# Substitutions in a minibinder against chicken interferon lambda-3

A tryptophan projecting from a helix was the landmark of this site on chicken interferon lambda-3. Around it lay hydrophobic side chains, bordered by both acidic and basic residues.

Target sequence: FPQVTPKKSCSLSKYQFPAPLELKAVWRMKEQFEDIMLLTNRKCNTRLFHRKWDIAELSVPDRITLVEAELDLTITVLTNPTTQRLAETCQQPLAFLTQVQEDLRDCLALEAPSHQPSGKLRHWLQKLKTAKKKETAGCLEASAILHIFQVLNDLRCAAQREDCT

Starting binder, 65 residues: MDEFSLEELLEDARNAARLIRNMLRSGGESPEVREAAESMVRFFSAYFRKYGGITEEEFLRRIRQ

Here is the predicted structure of the unmutated complex.
């Protein structure tokens, strides 16, 4: 088999589970959002995070690319919250997710600098790009918060690098 | 056994289950909401197993109550 001078590897193992304090911050943010009942009364694209394929089917660089894109959307909406209540509760989650995103970008650059997304991931990324241009800020916000634990599950799978189902 | 730590973990599990029930109650006929709720069950089941040995079956039971 081919021998390549190994690049430095990165460890994402600390992101398999958020620290308890970070989890409680995300939890508090989601509780405030659900209390407003914004999820059921909006005319939004409800299939934004939907995938027919399982993240475990992706290569590790593709998993990292997927989670980075999910975090990019989430960080964008939390940076520009639509209500003062969300603005107050999202600060600690935003700081956590921003650190994760930076680490994912650094890891991808180190381990797979010329990586190109697979076809099914590329299609999904294009869907997300289109939605970011077409959906209202409130709909993107509701969708990102609704699916925040899907993002955390995806992060665990990327961090595990092996079977995560 | 540390009753304080176990009591906190059980309270957190009850609160997570309540969050999922509330979400399903307000939007449970939506496939998107159900998909998100399934993700929360998966996340919290793994989390509470790691920190306190709560099984997925036990967590699901709390959600149904």
């Amino acid at each position: 088999f081919p021998q390549v001078t190994p690049k430095k590897s990165c460890s994402l193992s600390k992101y398999q589970f958020p620290a308890p304090l970070e989890l409680k911050a995300v939890w508090r943010m989601k509780e405030q959002f659900e209390d407003i009942m914004l999820l059921t009364n909006r005319k939004c694209n409800t299939r934004l995070f939907h995938r027919k394929w399982d993240i475990a089917e992706l290569s590790v660089p593709d998993r990292i690319t997927l989670v980075e894109a999910e975090l990019d959307l989430t960080i964008t909406v939390l940076t520009n919250p639509t209500t003062q209540r969300l603005a107050e509760t999202c600060q600690q989650p935003l700081a956590f997710l921003t650190q994760v995103q930076e680490d994912l970008r650094d890891c991808l650059a180190l381990e797979a600098p010329s990586h190109q997304p697979s076809g099914k991931l590329r299609h999904w990324l294009q869907k997300l790009k289109t939605a970011k241009k077409k959906e209202t800020a409130g709909c993107l916000e509701a969708s990102a918060i609704l699916h925040i634990f899907q993002v955390l599950n995806d992060l665990r799978c990327a961090a595990q690098r092996e079977d995560c189902t | 056994m540390d009753e304080f730590s176990l009591e906190e973990l059980l309270e957190d599990a009850r609160n997570a289950a309540r969050l999922i029930r509330n979400m399903l109650r307000s939007g449970g006929e939506s496939p998107e909401v159900r998909e998100a709720a399934e993700s929360m069950v998966r996340f919290f089941s793994a989390y509470f197993r790691k920190y306190g040995g709560i099984t997925e079956e036990e967590f699901l039971r709390r959600i149904r109550q």

All structures were computed, and every verdict on binding was a prediction from a modelled interface, not a measurement.

Initially, the binder's first helix lay against target W27. Its second helix ran from E32, beside target T46 and H147, to F43, F44 and Y47, which together covered target F17, P18, L23, F149 and L152. Each design was made from, and compared with, the best so far, called the incumbent.

(1) E32→K + Y47→M was predicted to be severely damaging. The binder adopted a different pose: position 32 left target T46 and H147 for P20 and L21, and position 47 left target F17 and L23 for E34 and D35. A positive charge near target R47, the missing ring, or both may have disfavored the original arrangement.

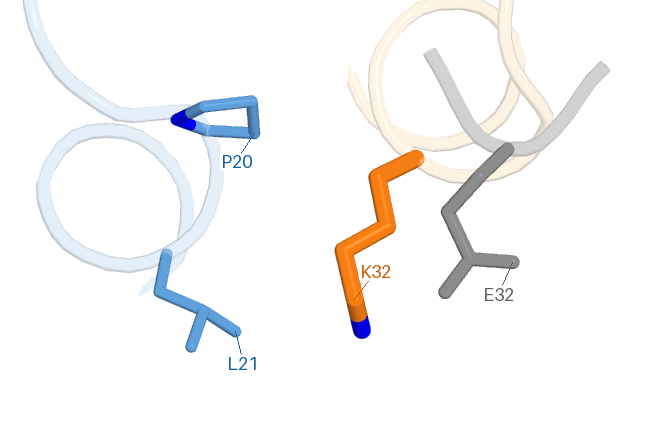
E32→K near target P20 and L21, with the old binder overlaid on the new pose (old side chain gray, new orange, target residues blue). In every panel, a dashed line is a polar contact in that particular model; some don't hold up in repeat predictions, and the text doesn't count them.

(2) S26→A + E32→D was expected to make little difference. The shorter D32 formed a salt bridge with target R47 and a hydrogen bond to T46, but gave up H147, plausibly an even exchange. Binder position 26 only grazed the target with either side chain.

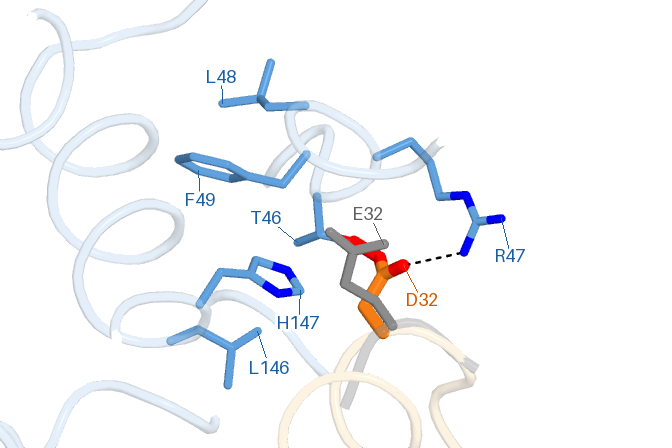
E32→D with target T46, R47 and H147.

(3) D2→N + E32→D was predicted to be tolerated, without gain. Here D32 reached target R47 while keeping the hydrogen bond to H147. Binder position 2, in a loop, made no lasting contact before or after.

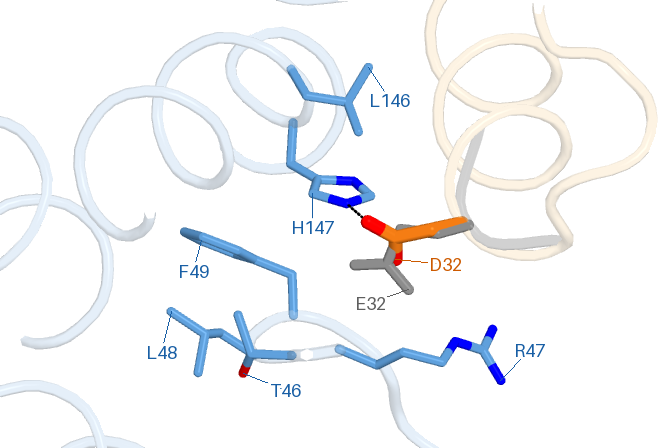
E32→D beside target R47, L146 and H147.

(4) For N22→A + E35→H + A46→V, the prediction was neutral. H35 lay against target F49, H50 and H147 and hydrogen-bonded to Q150, V46 added target R156, and A22 stayed peripheral. Extra contacts alone were not enough to displace the incumbent.

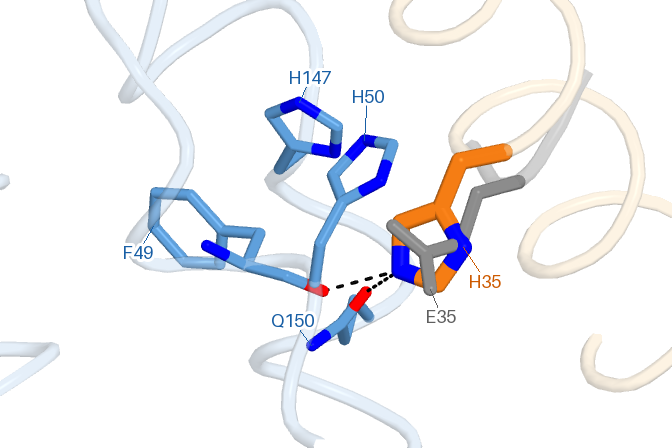
E35→H among target F49, H50, H147 and Q150.

(5) N15→M + S39→H + R42→T was expected to hurt. M15 still met target W27, H39 added a hydrogen bond to target N153, and T42 remained marginal. Binder A16 lost target W27 and binder E35 its bond to target H50, so the bulkier histidine may have shifted the helices.

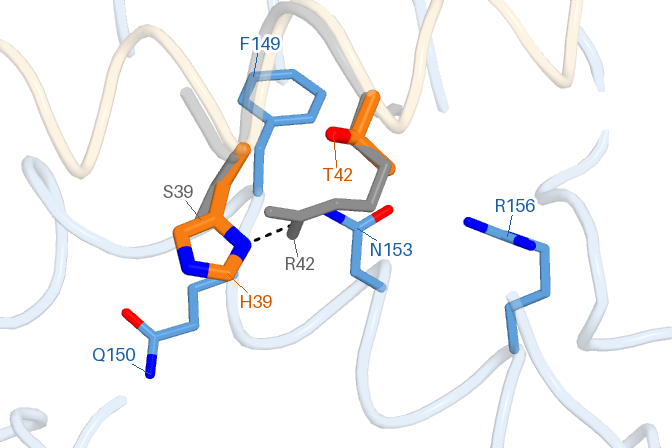
S39→H + R42→T with target Q150, N153 and R156.

(6) N15→A + E32→D + M40→E was predicted to be damaging. A15 kept target W27, and D32 paired with target R47. E40 formed a salt bridge with target K30 but sat near the like-charged E34 and against nonpolar F149, a mixed setting for a carboxylate. Binder F44 also lost target W27, and no single cause could be isolated.

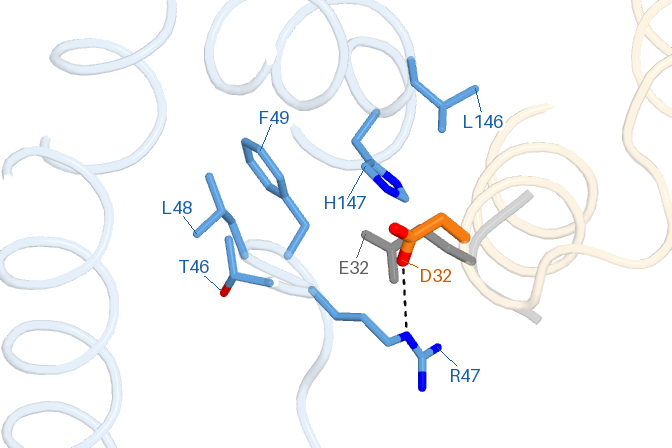
E32→D near target T46, R47 and F49.

(7) E32→D + F43→Y + Y51→M was expected to hurt greatly. The pose changed, carrying position 43 from target P18, L23, F149 and L152 over to W27, K30 and E31. D32 moved to target P20, while position 51 stayed unengaged. The hydrophobic pocket may have had no place for tyrosine's hydroxyl.

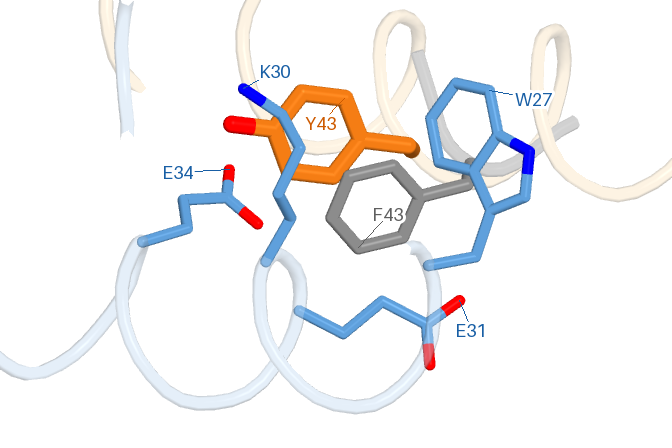
F43→Y near target W27, K30 and E31, with the old binder overlaid on the new pose.

(8) Severe damage was predicted for N22→W + S39→N + M40→W. The binder could not be placed reliably, leaving no contacts to interpret. S39 and M40 had rested on target Q150 and F149, respectively, so crowding by larger side chains was one possibility.

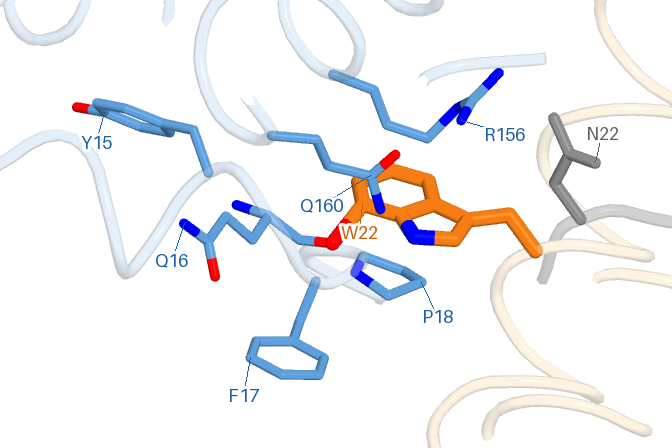
N22→W with target F17, P18 and R156, the old binder overlaid on the new pose.

(9) D12→F + E32→D was expected to help, and became the incumbent. F12 traded a salt bridge with target K24 for nonpolar contact with L23, keeping W27, while D32 paired with target R47. Binder F4 settled onto target L23 and K24, and binder Y47 hydrogen-bonded to the backbone of target P18. The benefit may have come from these adjustments together more than from the new ring itself.

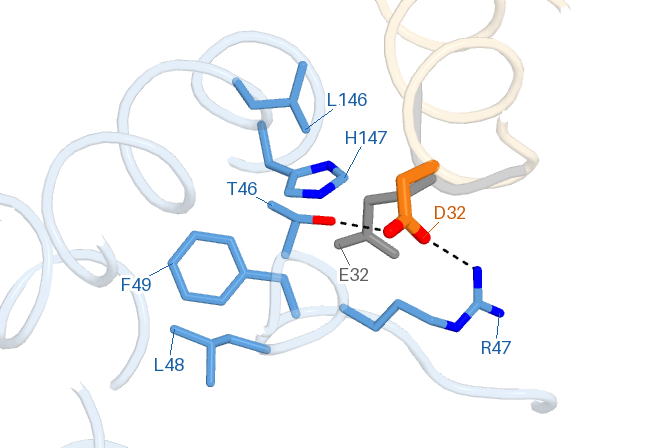
E32→D alongside target T46, R47 and L146.

(10) L19→E + S26→R + S39→A was predicted to be slightly advantageous and was carried forward. E19 stayed on target W27, R26 had no stable partner, and A39 preserved serine's contacts with target Q150 and N153, suggesting that the hydroxyl was dispensable. Binder F43 gained a backbone hydrogen bond to target N153, perhaps reflecting a closer fit.

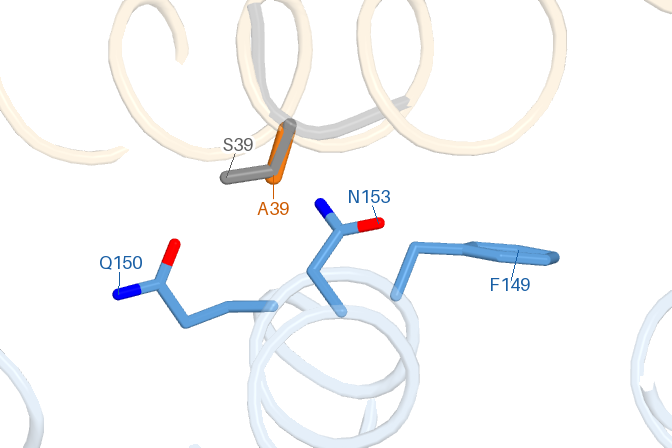
S39→A with target F149, Q150 and N153.

(11) D2→N + N15→A + E35→D + K50→R was expected neither to help nor to hurt. D35 retained the salt bridge with target R47 but lost H50, and R50 lay on target F17 as lysine had. Binder positions 2 and 15 only brushed the surface.

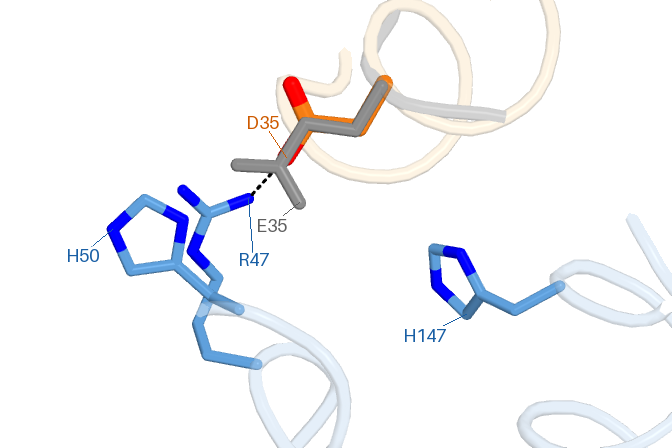
E35→D with target R47, H50 and H147.

(12) L10→R + N15→A + N22→L + E35→D, predicted to be advantageous, gave the next incumbent. D35 kept the hydrogen bond to target H50 but lost R47, and binder D32 switched from target R47 to H147. R10 and L22 made no persistent contact, and A15 scarcely reached target W27, so the contacts did not explain the gain.

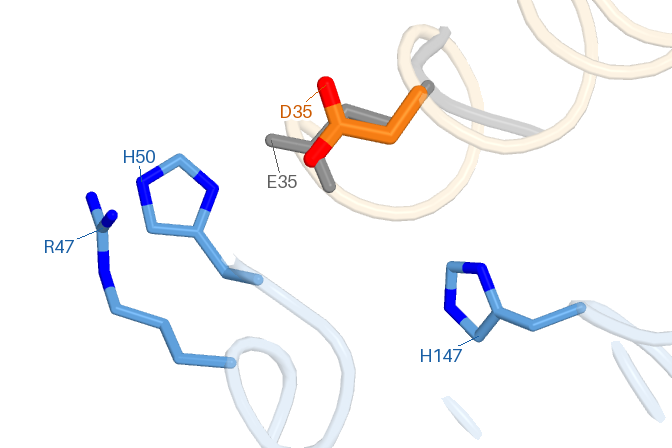
E35→D beside target R47, H50 and H147.

(13) D32→Q + F43→L + F44→W + Y47→A was expected to hurt. L43 and A47 both lost target P18 and L23, W44 lost target F149, and Q32 left target H147 for hydrogen bonds to N45 and T46. Thinner coverage of the hydrophobic patch was a likely cause, though no substitution could be singled out.

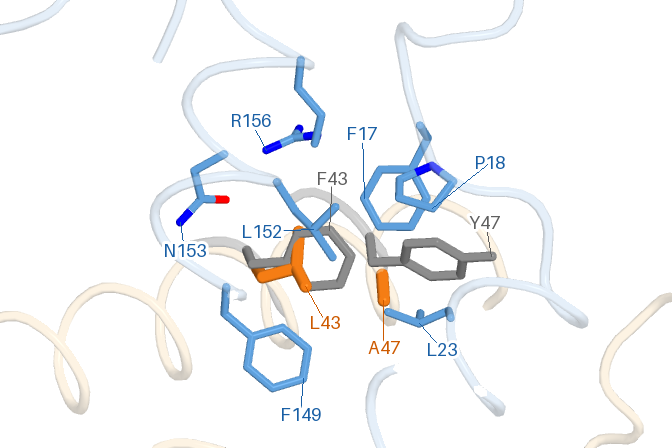
F43→L + Y47→A with target F17, P18, L23 and F149.

(14) The prediction for A15→I + M23→R + F44→I + Y47→L was strongly damaging. I44 disengaged from the target, and L47 kept only target F17. I15 met target W27 and R23 formed salt bridges with target E34 and D35, but these apparently could not replace two broad aromatic rings.

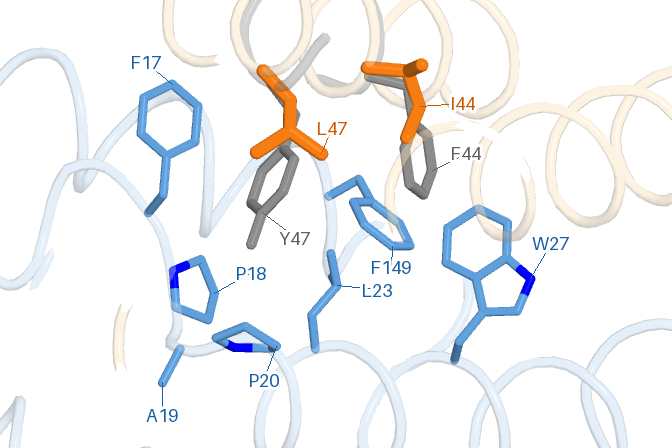
F44→I + Y47→L with target F17, L23, W27 and F149.

(15) F4→L + F12→D was predicted to be tolerated, leaving the incumbent in place. Both positions lost target L23, but D12 recovered the salt bridge with target K24 and still touched W27. Charge pairing and nonpolar packing thus seemed to be workable alternatives at binder position 12.

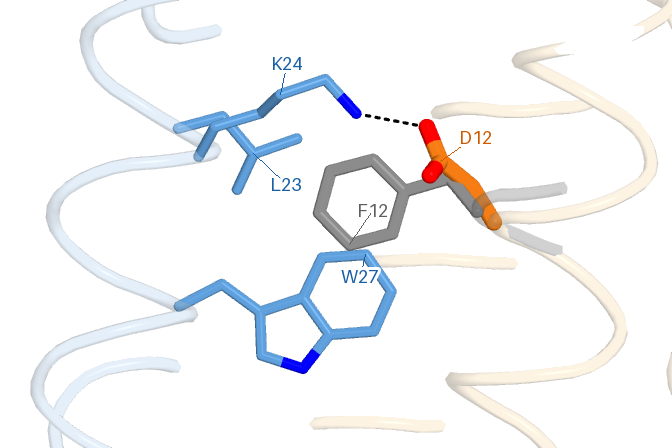
F12→D with target L23, K24 and W27.

(16) E3→L + F44→Y + Y47→I was expected to hurt slightly. Y44 held target F149 but lost L23 and W27. I47, with neither ring nor hydroxyl, kept only target F17, and L3 stayed peripheral. Reduced coverage of the hydrophobic patch again offered an explanation.

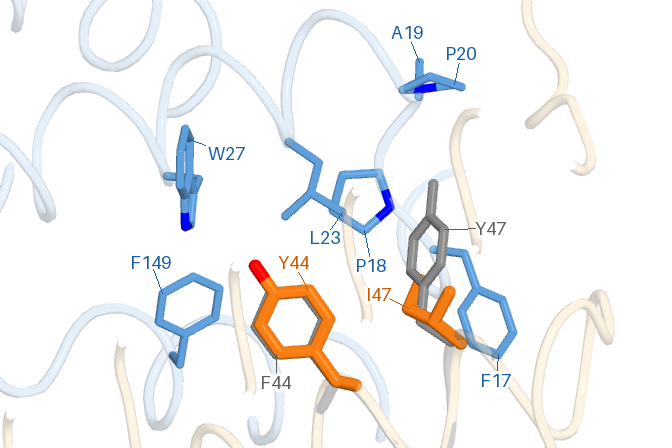
F44→Y + Y47→I with target F17, P18, L23, W27 and F149.

(17) No appreciable change was predicted for A46→E + K50→F + Y51→F. E46 came against target R156, while F50 and F51 touched target F17 as their predecessors had. Additional hydrophobicity at this edge appeared to offer little.

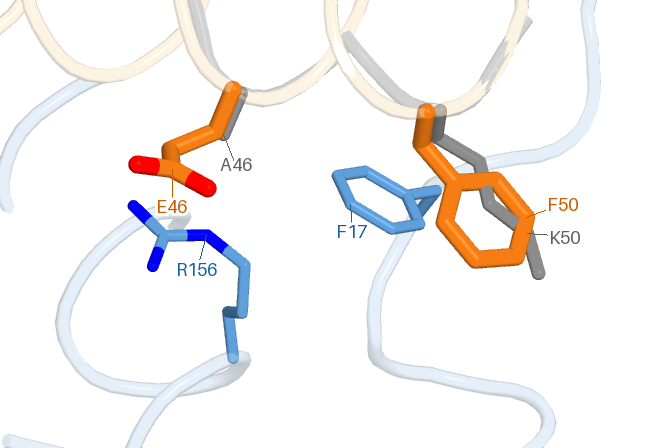
A46→E + K50→F with target F17 and R156.

(18) E3→F + A39→L + M40→W + F43→Y was predicted to be highly damaging. L39 lost the backbone hydrogen bond to target N153, and Y43 lost target P18 and L23, although W40 gained contacts and F3 remained marginal. Binder F4 and F44 also left target L23, suggesting that bulk in the middle of the second helix pried the surfaces apart.

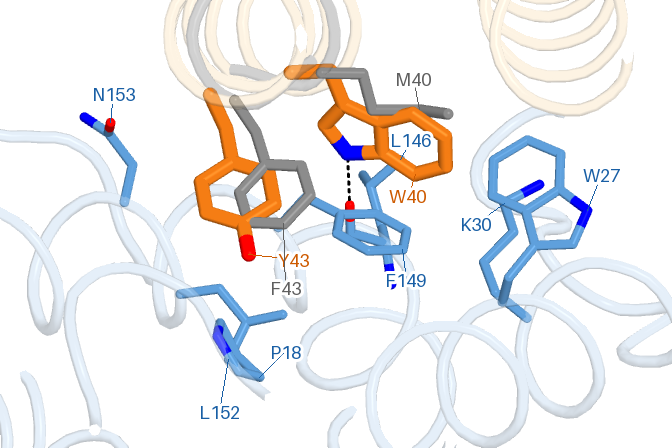
M40→W + F43→Y with target W27, K30, F149 and L152.

(19) D2→N + M40→E + Y51→M was expected to help slightly, and was retained. N2 reached target L21, and position 51 moved from target F17 to P20. E40 paired with target K30 despite nearby E34, as did binder E19. M40→E had also appeared in the unfavorable design 6, so either its effect depended on context or its companions decided the outcome.

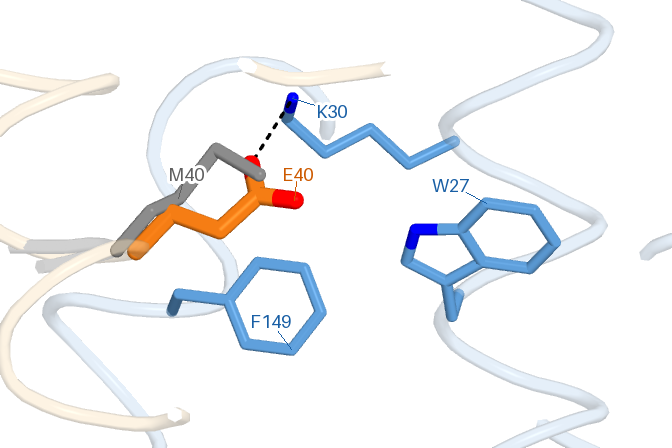
M40→E with target W27, K30 and F149.

Design 19 was the best overall, with a confidently modelled interface and far better predicted binding than the start. It combined the substitutions of designs 9, 10, 12 and 19.

Final binder: MNEFSLEELREFARAAAREIRLMLRRGGESPDVRDAAEAEVRFFSAYFRKMGGITEEEFLRRIRQ

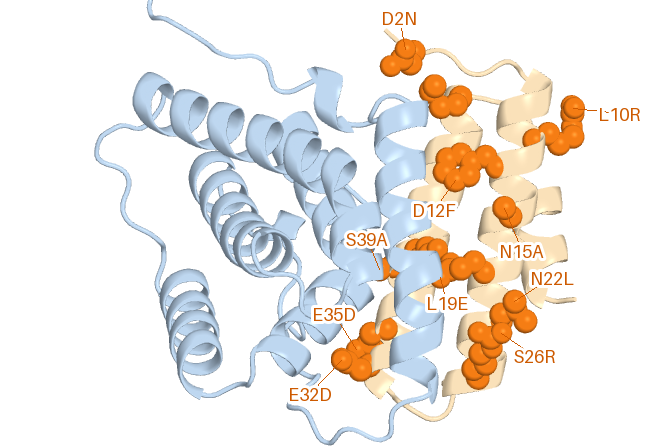
The final complex, with the target pale blue, the binder pale orange and side chains that differ from the start as orange spheres.

The predictions favored an aromatic core of binder F43, F44 and Y47 over target F17, P18, L23, W27, F149 and L152, with the tyrosine also hydrogen-bonding to the target backbone. Every design that altered this trio fared worse, although always alongside other substitutions. They also favored a small residue, alanine or serine, at binder position 39 against target Q150 and N153.

The surrounding binder positions were more permissive. Position 32 suited an acid near target R47 and H147, position 35 an acid or histidine near target H50, and position 12 phenylalanine or aspartate beside target W27. Position 40 accepted methionine or, in the final setting, glutamate paired with target K30. The features to avoid, as judged from predictions for combined substitutions, were lysine at 32, bulk at 39, tryptophan at 40, tyrosine at 43 and aliphatic replacements for the core rings.